The target is a bacterial metalloregulator ArsR/SmtB family transcription factor.

Target sequence: MQEIARFHKLLSDEARLRILWLLFNRRELCVCDITAVLGITQSKASRHLAALRVAGLVRDRRAGTWMYYGLEKPVEPGPRAALAALKNQLARDPEAGALLARLEGCRGGAAGTLACAPGTAARRPATRKDRT

Starting antibody Fv, numbered sequentially along each chain: VH: DVQLQESGPSLVKPSQTLSLTCSVTGDSISEQYWSWIRKFPGNRLEYMGYVDYGGSTDYNPSLKSRISITRDTSKNQYYLDLNSVTTEDTATYYCANELKFYWGQGTLVTVSA VL: DIVLTQSPATLSVTPGNSVSLSCRASQSVFINIHWYQQKSHESPRLLIKYASIRESGIPSRFRGRGRGTRFRLSINSVETEDFGMYFCQQMDWDSNTFGGGTKLEIK

Computed backbone of the complex, before any changes:
């Protein structure tokens, strides 16, 4: 019961639901794309992604100075079916199409749109942290 | 620019293992998702599976008992092994990058006695 | 598995006329449909991604639309270089499948 309750409590945040929606529709994304699409700060996005990672819902990887995030694929059929059901529920939300359209503006021939100001890769907190 | 090139035998006998190599230039296979797709006679396409930036794989369930996708990051290559082939495995095999929608040129493999 | 059914299997058209190709999914794929053209002896060429977004370099006569389970690729004023096979593909975090294809041929 406790783990199931924690899972649902994690899903009670609209920003985390939007992040999950984006990740359902891509193999992986950088935090920069997530911040640009959602219109939130990088520190806020990183906090949400950390909560999702601790809960086992997302995995991360580093490529040079960039951080990427993808959904963790559960081995067991039950949890995997639960994620599929969540994806279908999110797909019915009025925002679903608009969020993905903004994401495509970040990556496609529409490069340089205001929705996706910086590049495609997550910035690790290295530029200012090199001084520590 | 990224280029993908398939290589391997064009003829394989039934019950043997079909083995192909994808050589990648212009990108690192340590950084993305690298897949195999095949096209049968009659123009049906089938997604076979991928290997990711960390070496993890995911396979089409219909092939899961026979397929292996591996990689060698030092050569920037990834591989397809398909065990116990039959004439129904005759197809053009493509390597592809899922995130960037790049495809190799394809290689025809015929399975016949 | 999500099954994609393309129709018609073959479509004969005189150059200059317009056509519409259908792709139907067995369950909702939202907008996660990509359209490819494949000419003889060539690799598939991406035309449309995410149901409606034309890939860079693709002529504006190609248009995609749809959401959920029903998708269409339109080609206005077909040109002779447009003949070949057309495939739809769905791809998300967990699954990846192709339609059976539509052959576009000269009438």
């Amino acid at each position: 019961m406790q783990e199931i309750a924690r899972f649902h409590k994690l899903l009670s945040d609209e920003a985390r639901l939007r992040i999950l929606w984006l990740l359902f529709n891509r193999r992986e994304l950088c935090v920069c794309d997530i911040t640009a699409v959602l219109g939130i700060t990088q520190s806020k996005a990183s906090r949400h992604l950390a909560a999702l990672r601790v809960a086992g819902l997302v995995r991360d990887r580093r490529a040079g100075t960039w951080m990427y995030y993808g959904l963790e694929k559960p081995v067991e059929p039950g949890p995997r079916a639960a994620l599929a059901a969540l994806k279908n529920q999110l797909a019915r939300d009025p925002e679903a199409g608009a969020l993905l359209a903004r994401l495509e503006g970040c990556r496609g021939g529409a490069a340089g749109t205001l929705a996706c100001a910086p590049g495609t890769a997550a910035r690790r907190p290295a530029t200012r942290k090199d001084r520590t | 620019d990224v280029q993908l090139q398939e290589s391997g035998p064009s003829l394989v006998k039934p019950s043997q293992t079909l083995s192909l190599t994808c050589s990648v230039t212009g990108d690192s296979i340590s950084e993305q998702y690298w897949s195999w797709i095949r096209k049968f006679p009659g123009n049906r396409l089938e997604y076979m599976g991928y290997v990711d930036y960390g070496g993890s794989t995911d396979y089409n369930p219909s092939l899961k008992s026979r397929i292996s996708i591996t990689r060698d990051t030092s050569k920037n290559q990834y591989y397809l092994d398909l065990n116990s082939v039959t004439t129904e495995d005759t197809a053009t095999y493509y390597c592809a990058n899922e995130l960037k929608f790049y495809w190799g040129q394809g290689t025809l493999v015929t399975v016949s006695a | 598995d999500i099954v994609l059914t393309q129709s018609p299997a073959t479509l004969s058209v005189t150059p200059g006329n317009s056509v519409s190709l259908s792709c139907r999914a067995s369950q909702s794929v939202f907008i996660n449909i990509h359209w490819y053209q494949q000419k003889s002896h060539e690799s598939p060429r991406l035309l449309i991604k995410y149901a409606s977004i034309r890939e860079s370099g693709i002529p504006s006569r190609f248009r995609g639309r749809g959401r959920g389970t029903r998708f269409r690729l339109s080609i206005n004023s077909v040109e002779t270089e447009d003949f070949g096979m057309y495939f739809c593909q769905q791809m998300d975090w967990d699954s990846n499948t192709f339609g059976g294809g539509t052959k576009l041929e000269i009438k």

All structures and effects on binding here are computed predictions, plausible but not measured.

## Design 1

True or false: compared with the starting design, heavy-chain Y33T changes binding very little.

Prediction: True. The tyrosine rests against target E28, whereas threonine makes no lasting contact, and heavy-chain D52 now lies near the like-charged target E72. The ring's contact appears to be worth little. The starting design is kept.

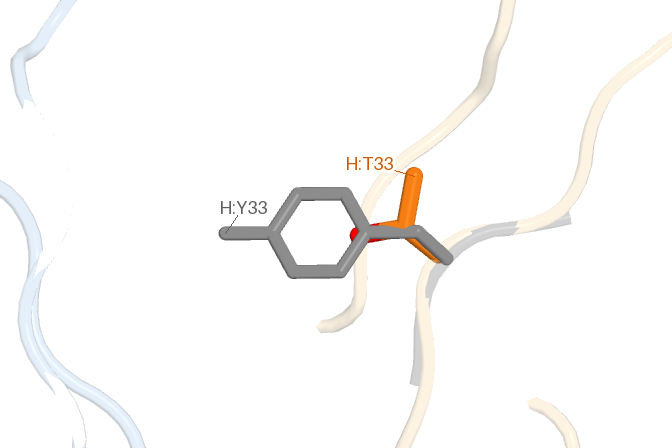
Heavy-chain Y33T, with the old binder laid onto the new pose, the old side chain gray and the new orange; target residues, blue in close-ups, are too distant to be drawn. Here and below, any dashes link polar atoms that lie close in one sampled model; the text goes by what most predictions agree on, which may be fewer bonds.

## Design 2

Up, down or flat: how does heavy-chain L99I affect binding?

Prediction: Up. Leucine lies against target R27 and E28, isoleucine against R27 alone. Elsewhere, heavy-chain E31 gains a salt bridge to target R61, and light-chain W93 meets target K87. Branching nearer the backbone may settle the loop and help the antibody seat itself. L99I is carried forward.

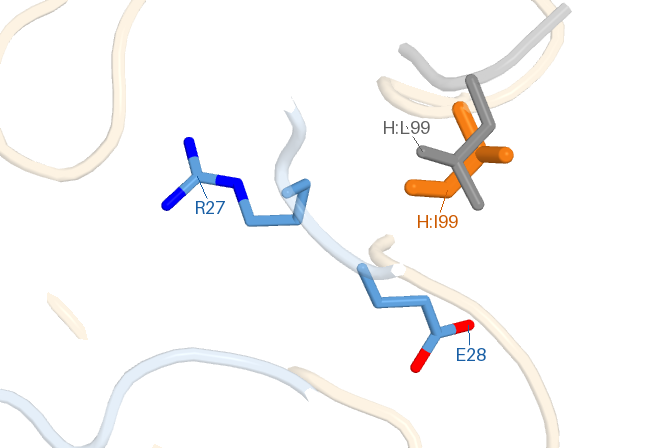
Heavy-chain L99I beside target R27 and E28.

## Design 3

Suppose heavy-chain Y53E and light-chain D94E are introduced. What happens to binding?

Prediction: Binding decreases sharply. Before, Y53 hydrogen-bonds to target R59 and leans on R61, while D94 forms salt bridges with target K73 and R80. The variant cannot be placed reliably. Complementary charge alone seems insufficient, though either mutation could be responsible. Both are dropped.

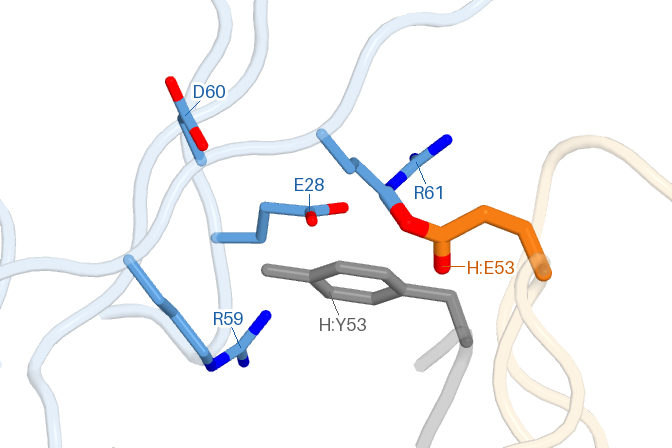
Heavy-chain Y53E with target E28, R59, D60 and R61.

## Design 4

True or false: against the best design so far, light-chain N32K/W93E hardly changes binding.

Prediction: False; binding deteriorates greatly, and no dependable pose emerges. N32 normally hydrogen-bonds to target N25, and W93 nestles among target F24, L71, L83 and their neighbours. A charged glutamate probably suits that nonpolar patch poorly, but the lysine may also contribute. Neither is kept.

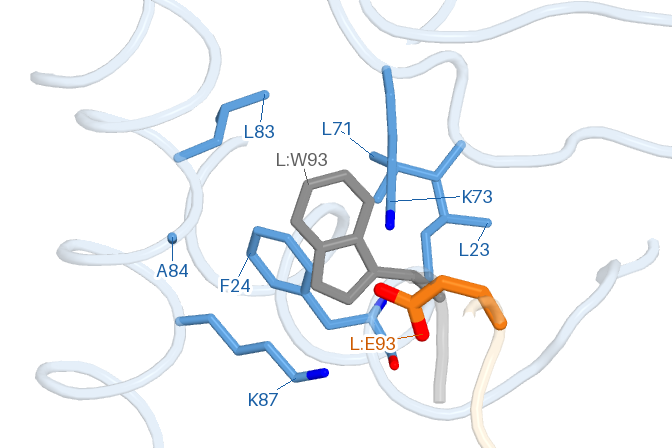
Light-chain W93E amid target F24, L71, K73, L83 and K87.

## Design 5

Does binding go up, go down or stay flat with heavy-chain D58Q and light-chain Y50P?

Prediction: Far down, leaving the binding mode uncertain. Neutral glutamine cannot reproduce D58's salt bridges to target K73 and R80. Proline removes the ring lying against target R26 and may distort its loop. The two effects cannot be separated, and both mutations are discarded.

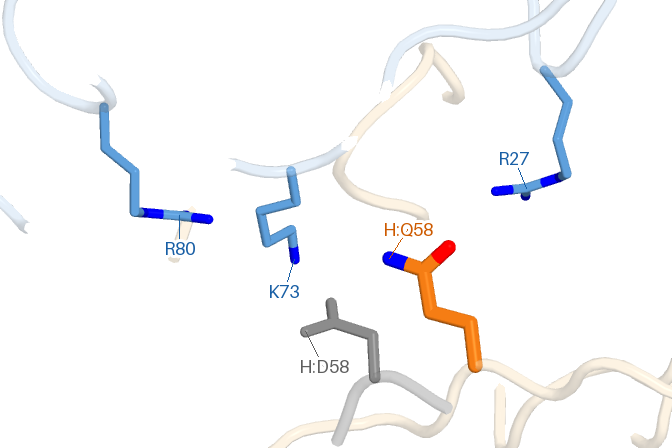
Heavy-chain D58Q with target R27, K73 and R80.

## Design 6

What happens to binding if light-chain N32Y is introduced?

Prediction: Binding decreases steeply. Asparagine hydrogen-bonds to target N25, whereas the tyrosine variant finds no convincing placement. The ring is plausibly too bulky for a site that fits a small amide. N32 stays.

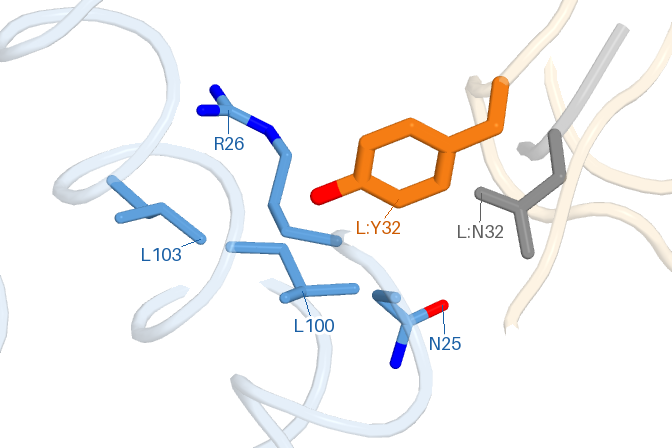
Light-chain N32Y near target N25, R26, L100 and L103.

## Design 7

True or false: light-chain D94Y makes little difference to binding.

Prediction: False; binding deteriorates. Tyrosine trades the salt bridges to target K73 and R80 for packing and hydrogen bonds. Heavy-chain D58 also loses its bridge to target R80. This basic patch seems to prefer a negative charge to a larger neutral surface, so D94 remains.

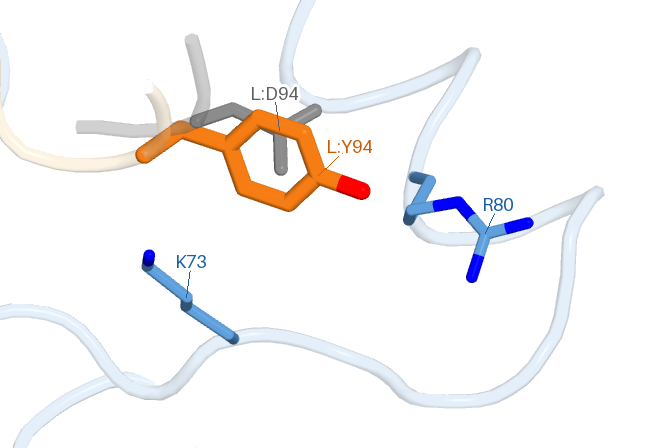
Light-chain D94Y beside target K73 and R80.

## Design 8

Up, down or flat: how does heavy-chain Y50R with light-chain D92Y affect binding?

Prediction: Down by a wide margin, with no trustworthy pose. Arginine replaces a ring resting on target R27 and could repel that residue, while tyrosine forfeits D92's salt bridge to target K87. Either could explain the result, and neither is retained.

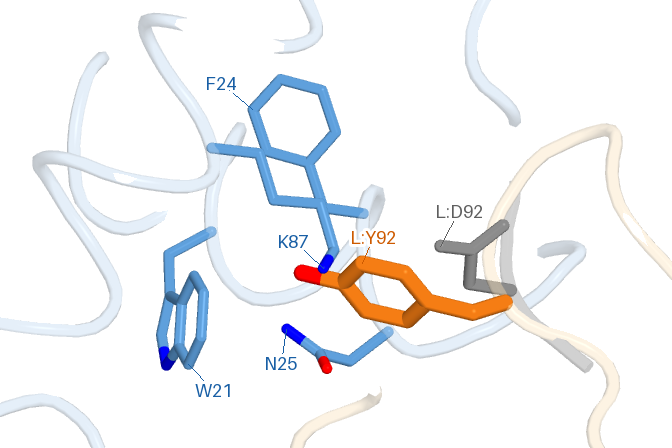
Light-chain D92Y, laid onto the earlier design's pose, with target W21, F24, N25 and K87.

## Design 9

Suppose heavy-chain S56M and light-chain N32G are introduced. What happens to binding?

Prediction: Binding decreases greatly, and the antibody's placement becomes unclear. S56 only grazes target R59, but glycine removes the amide that bonds to target N25. Design 6 makes position 32 the likelier cause, without clearing methionine. Both mutations are dropped.

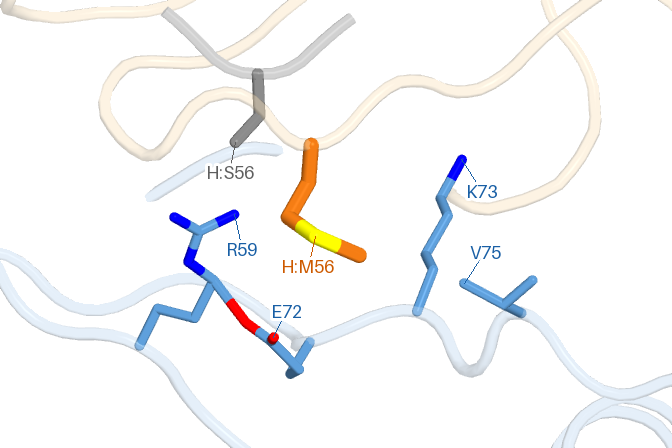
Heavy-chain S56M with target R59, E72, K73 and V75.

## Design 10

True or false: heavy-chain Y33R leaves binding close to that of the best design so far.

Prediction: False; binding deteriorates. A ring that by now rests on target R27 gives way to a positive charge near target R27 and R59. Salt bridges to target R61 and R80 also disappear. Since threonine is tolerated in design 1, repulsion is a likelier cause than the missing ring. Y33 stays.

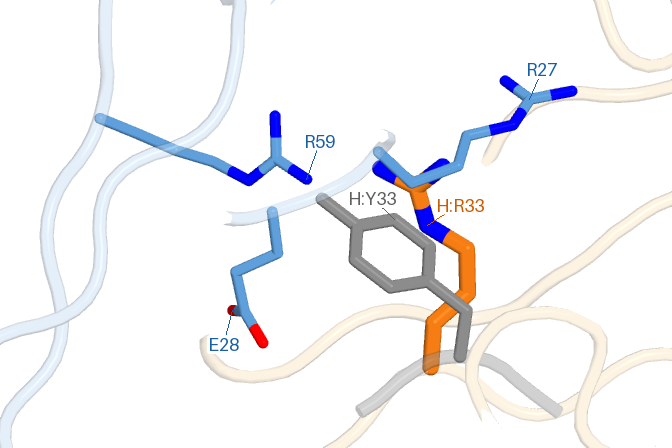
Heavy-chain Y33R near target R27, E28 and R59.

## Design 11

Is binding up, down or flat with heavy-chain E98D?

Prediction: Flat. The shorter aspartate preserves the salt bridge to target R27 and also packs against it, suggesting that either acid can reach this arginine. The mutation is not adopted.

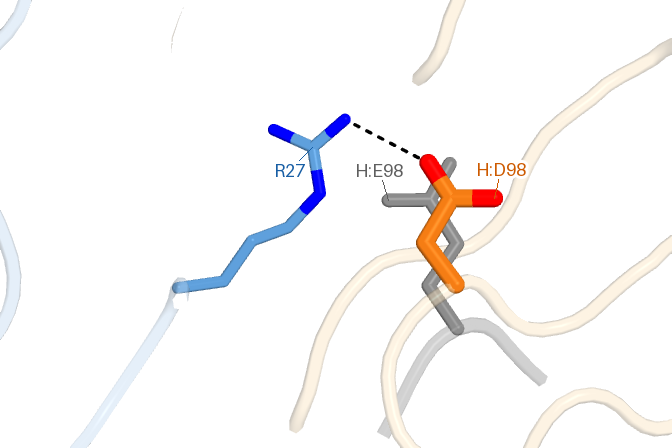
Heavy-chain E98D beside target R27.

## Design 12

What happens to binding when heavy-chain S56Q is introduced?

Prediction: Binding increases. Serine scarcely reaches target R59, whereas glutamine lies against it and hydrogen-bonds to both target R59 and E72. The longer polar side chain probably spans a gap. Light-chain F30 also gains contact with target A91, and light-chain N32 a hydrogen bond to target R26. S56Q joins L99I.

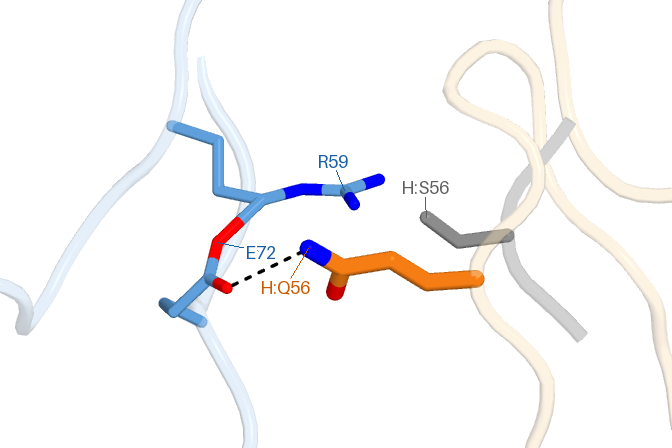
Heavy-chain S56Q with target R59 and E72.

## Design 13

True or false: heavy-chain Y50V with light-chain D94I changes binding very little.

Prediction: False; binding deteriorates severely. Valine only brushes target R27, where tyrosine packs. Isoleucine still touches target K73 but cannot form salt bridges with it or R80, and heavy-chain D58 loses its bridge to target R80 too. Lost packing and lost charge may both matter. Neither mutation is kept.

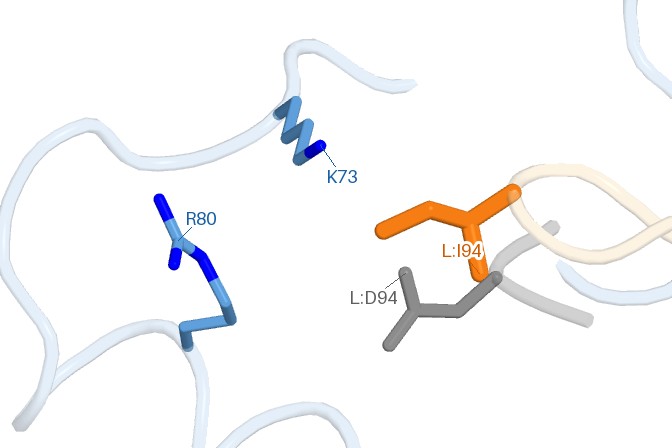
Light-chain D94I beside target K73 and R80.

## Design 14

Up, down or flat: how does heavy-chain Y53W with light-chain I31G affect binding?

Prediction: Up. Tryptophan gives up tyrosine's hydrogen bond to target R59 but covers D60 as well as R59 and R61. Glycine surrenders nearly all of isoleucine's contact with target L100 and E104. At target K73, heavy-chain Y50 gains a hydrogen bond while light-chain D94 loses its salt bridge. A broad ring may suit the flat arginine groups, and glycine may relax its loop, but neither is tested alone. Both are carried forward.

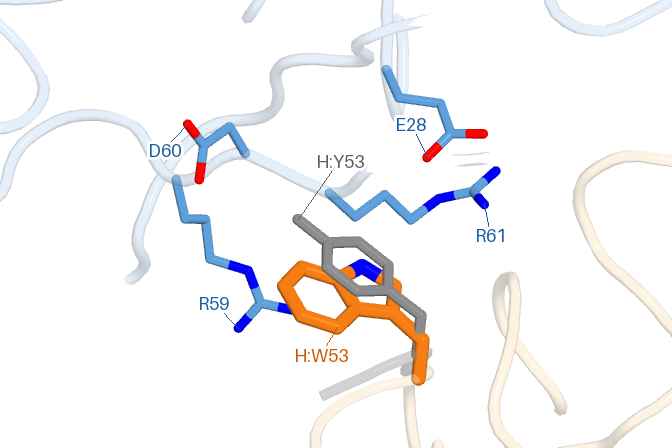
Heavy-chain Y53W with target E28, R59, D60 and R61.

## Design 15

Suppose light-chain F30L/M91W is introduced. What happens to binding?

Prediction: Binding decreases sharply. Leucine keeps phenylalanine's contacts with target W21 and L100 but loses A91, A96 and G97. Tryptophan reaches target R26 and R27, where methionine has no stable partner, yet hydrogen bonds to target R27 and K73 vanish elsewhere. This pair alone cannot show which mutation is costly. Both are discarded.

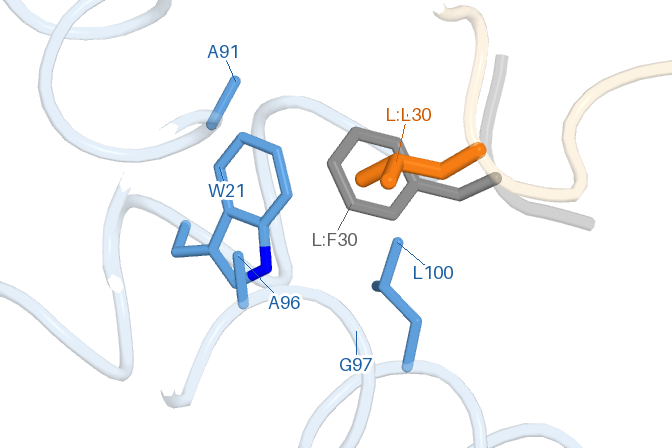
Light-chain F30L with target W21, A91, A96, G97 and L100.

## Design 16

True or false: light-chain F30L alone has little effect on binding.

Prediction: False; binding deteriorates greatly. Leucine again misses target A91, A96 and G97. Light-chain N32 loses its hydrogen bonds to target N25 and R26, and light-chain W93 its backbone bond to target R27. F30L thus suffices for a large predicted loss, perhaps because the ring both fills a nonpolar patch and positions its neighbours. F30 stays.

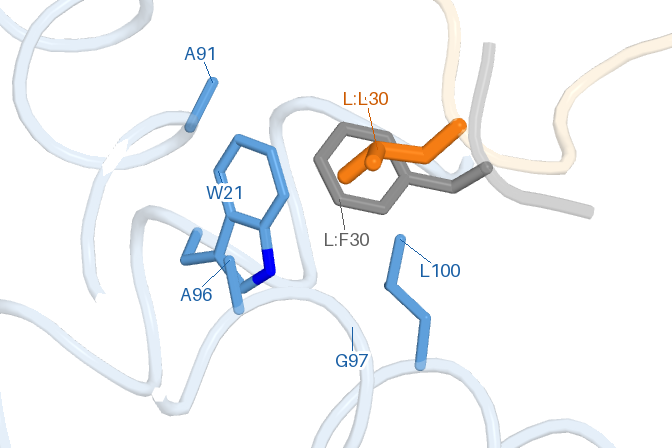
Light-chain F30L among target W21, A91, A96, G97 and L100.

## What the predictions favor

The best design overall carries heavy-chain Y53W/S56Q/L99I and light-chain I31G. It is predicted to bind far better than the starting design, with moderate confidence in its modelled interface.

Final sequence: VH: DVQLQESGPSLVKPSQTLSLTCSVTGDSISEQYWSWIRKFPGNRLEYMGYVDWGGQTDYNPSLKSRISITRDTSKNQYYLDLNSVTTEDTATYYCANEIKFYWGQGTLVTVSA VL: DIVLTQSPATLSVTPGNSVSLSCRASQSVFGNIHWYQQKSHESPRLLIKYASIRESGIPSRFRGRGRGTRFRLSINSVETEDFGMYFCQQMDWDSNTFGGGTKLEIK

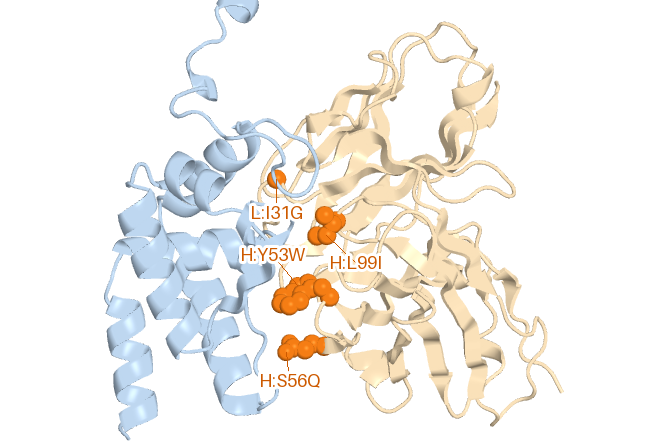
The final complex, with the target pale blue, the antibody pale orange and side chains that differ from the start as orange spheres.

In the light chain, the predictions favor aromatic rings on the target's nonpolar patches: F30 against target W21, A91 and L100, and probably W93 against target F24, L71 and L83. Position 32 favors a small amide bonding to target N25 and R26.

Much of the remaining site is basic. The modelled interface pairs heavy-chain E31 with target R61, heavy-chain D52 with target R59, heavy-chain D58 with target K73 and R80, either acid at heavy-chain 98 with target R27, and light-chain D92 with target K87. Aspartate is also preferred at light-chain 94, although it has no steady contact in the final model. The heavy chain does best with isoleucine at 99, a long polar glutamine at 56, and rings at 50 and 53 lying against target arginines, though the evidence for those rings comes only from paired mutations.

The predictions argue against placing positive charge near target R27 and R59, neutralizing the interface acids, shrinking light-chain F30 or crowding light-chain position 32.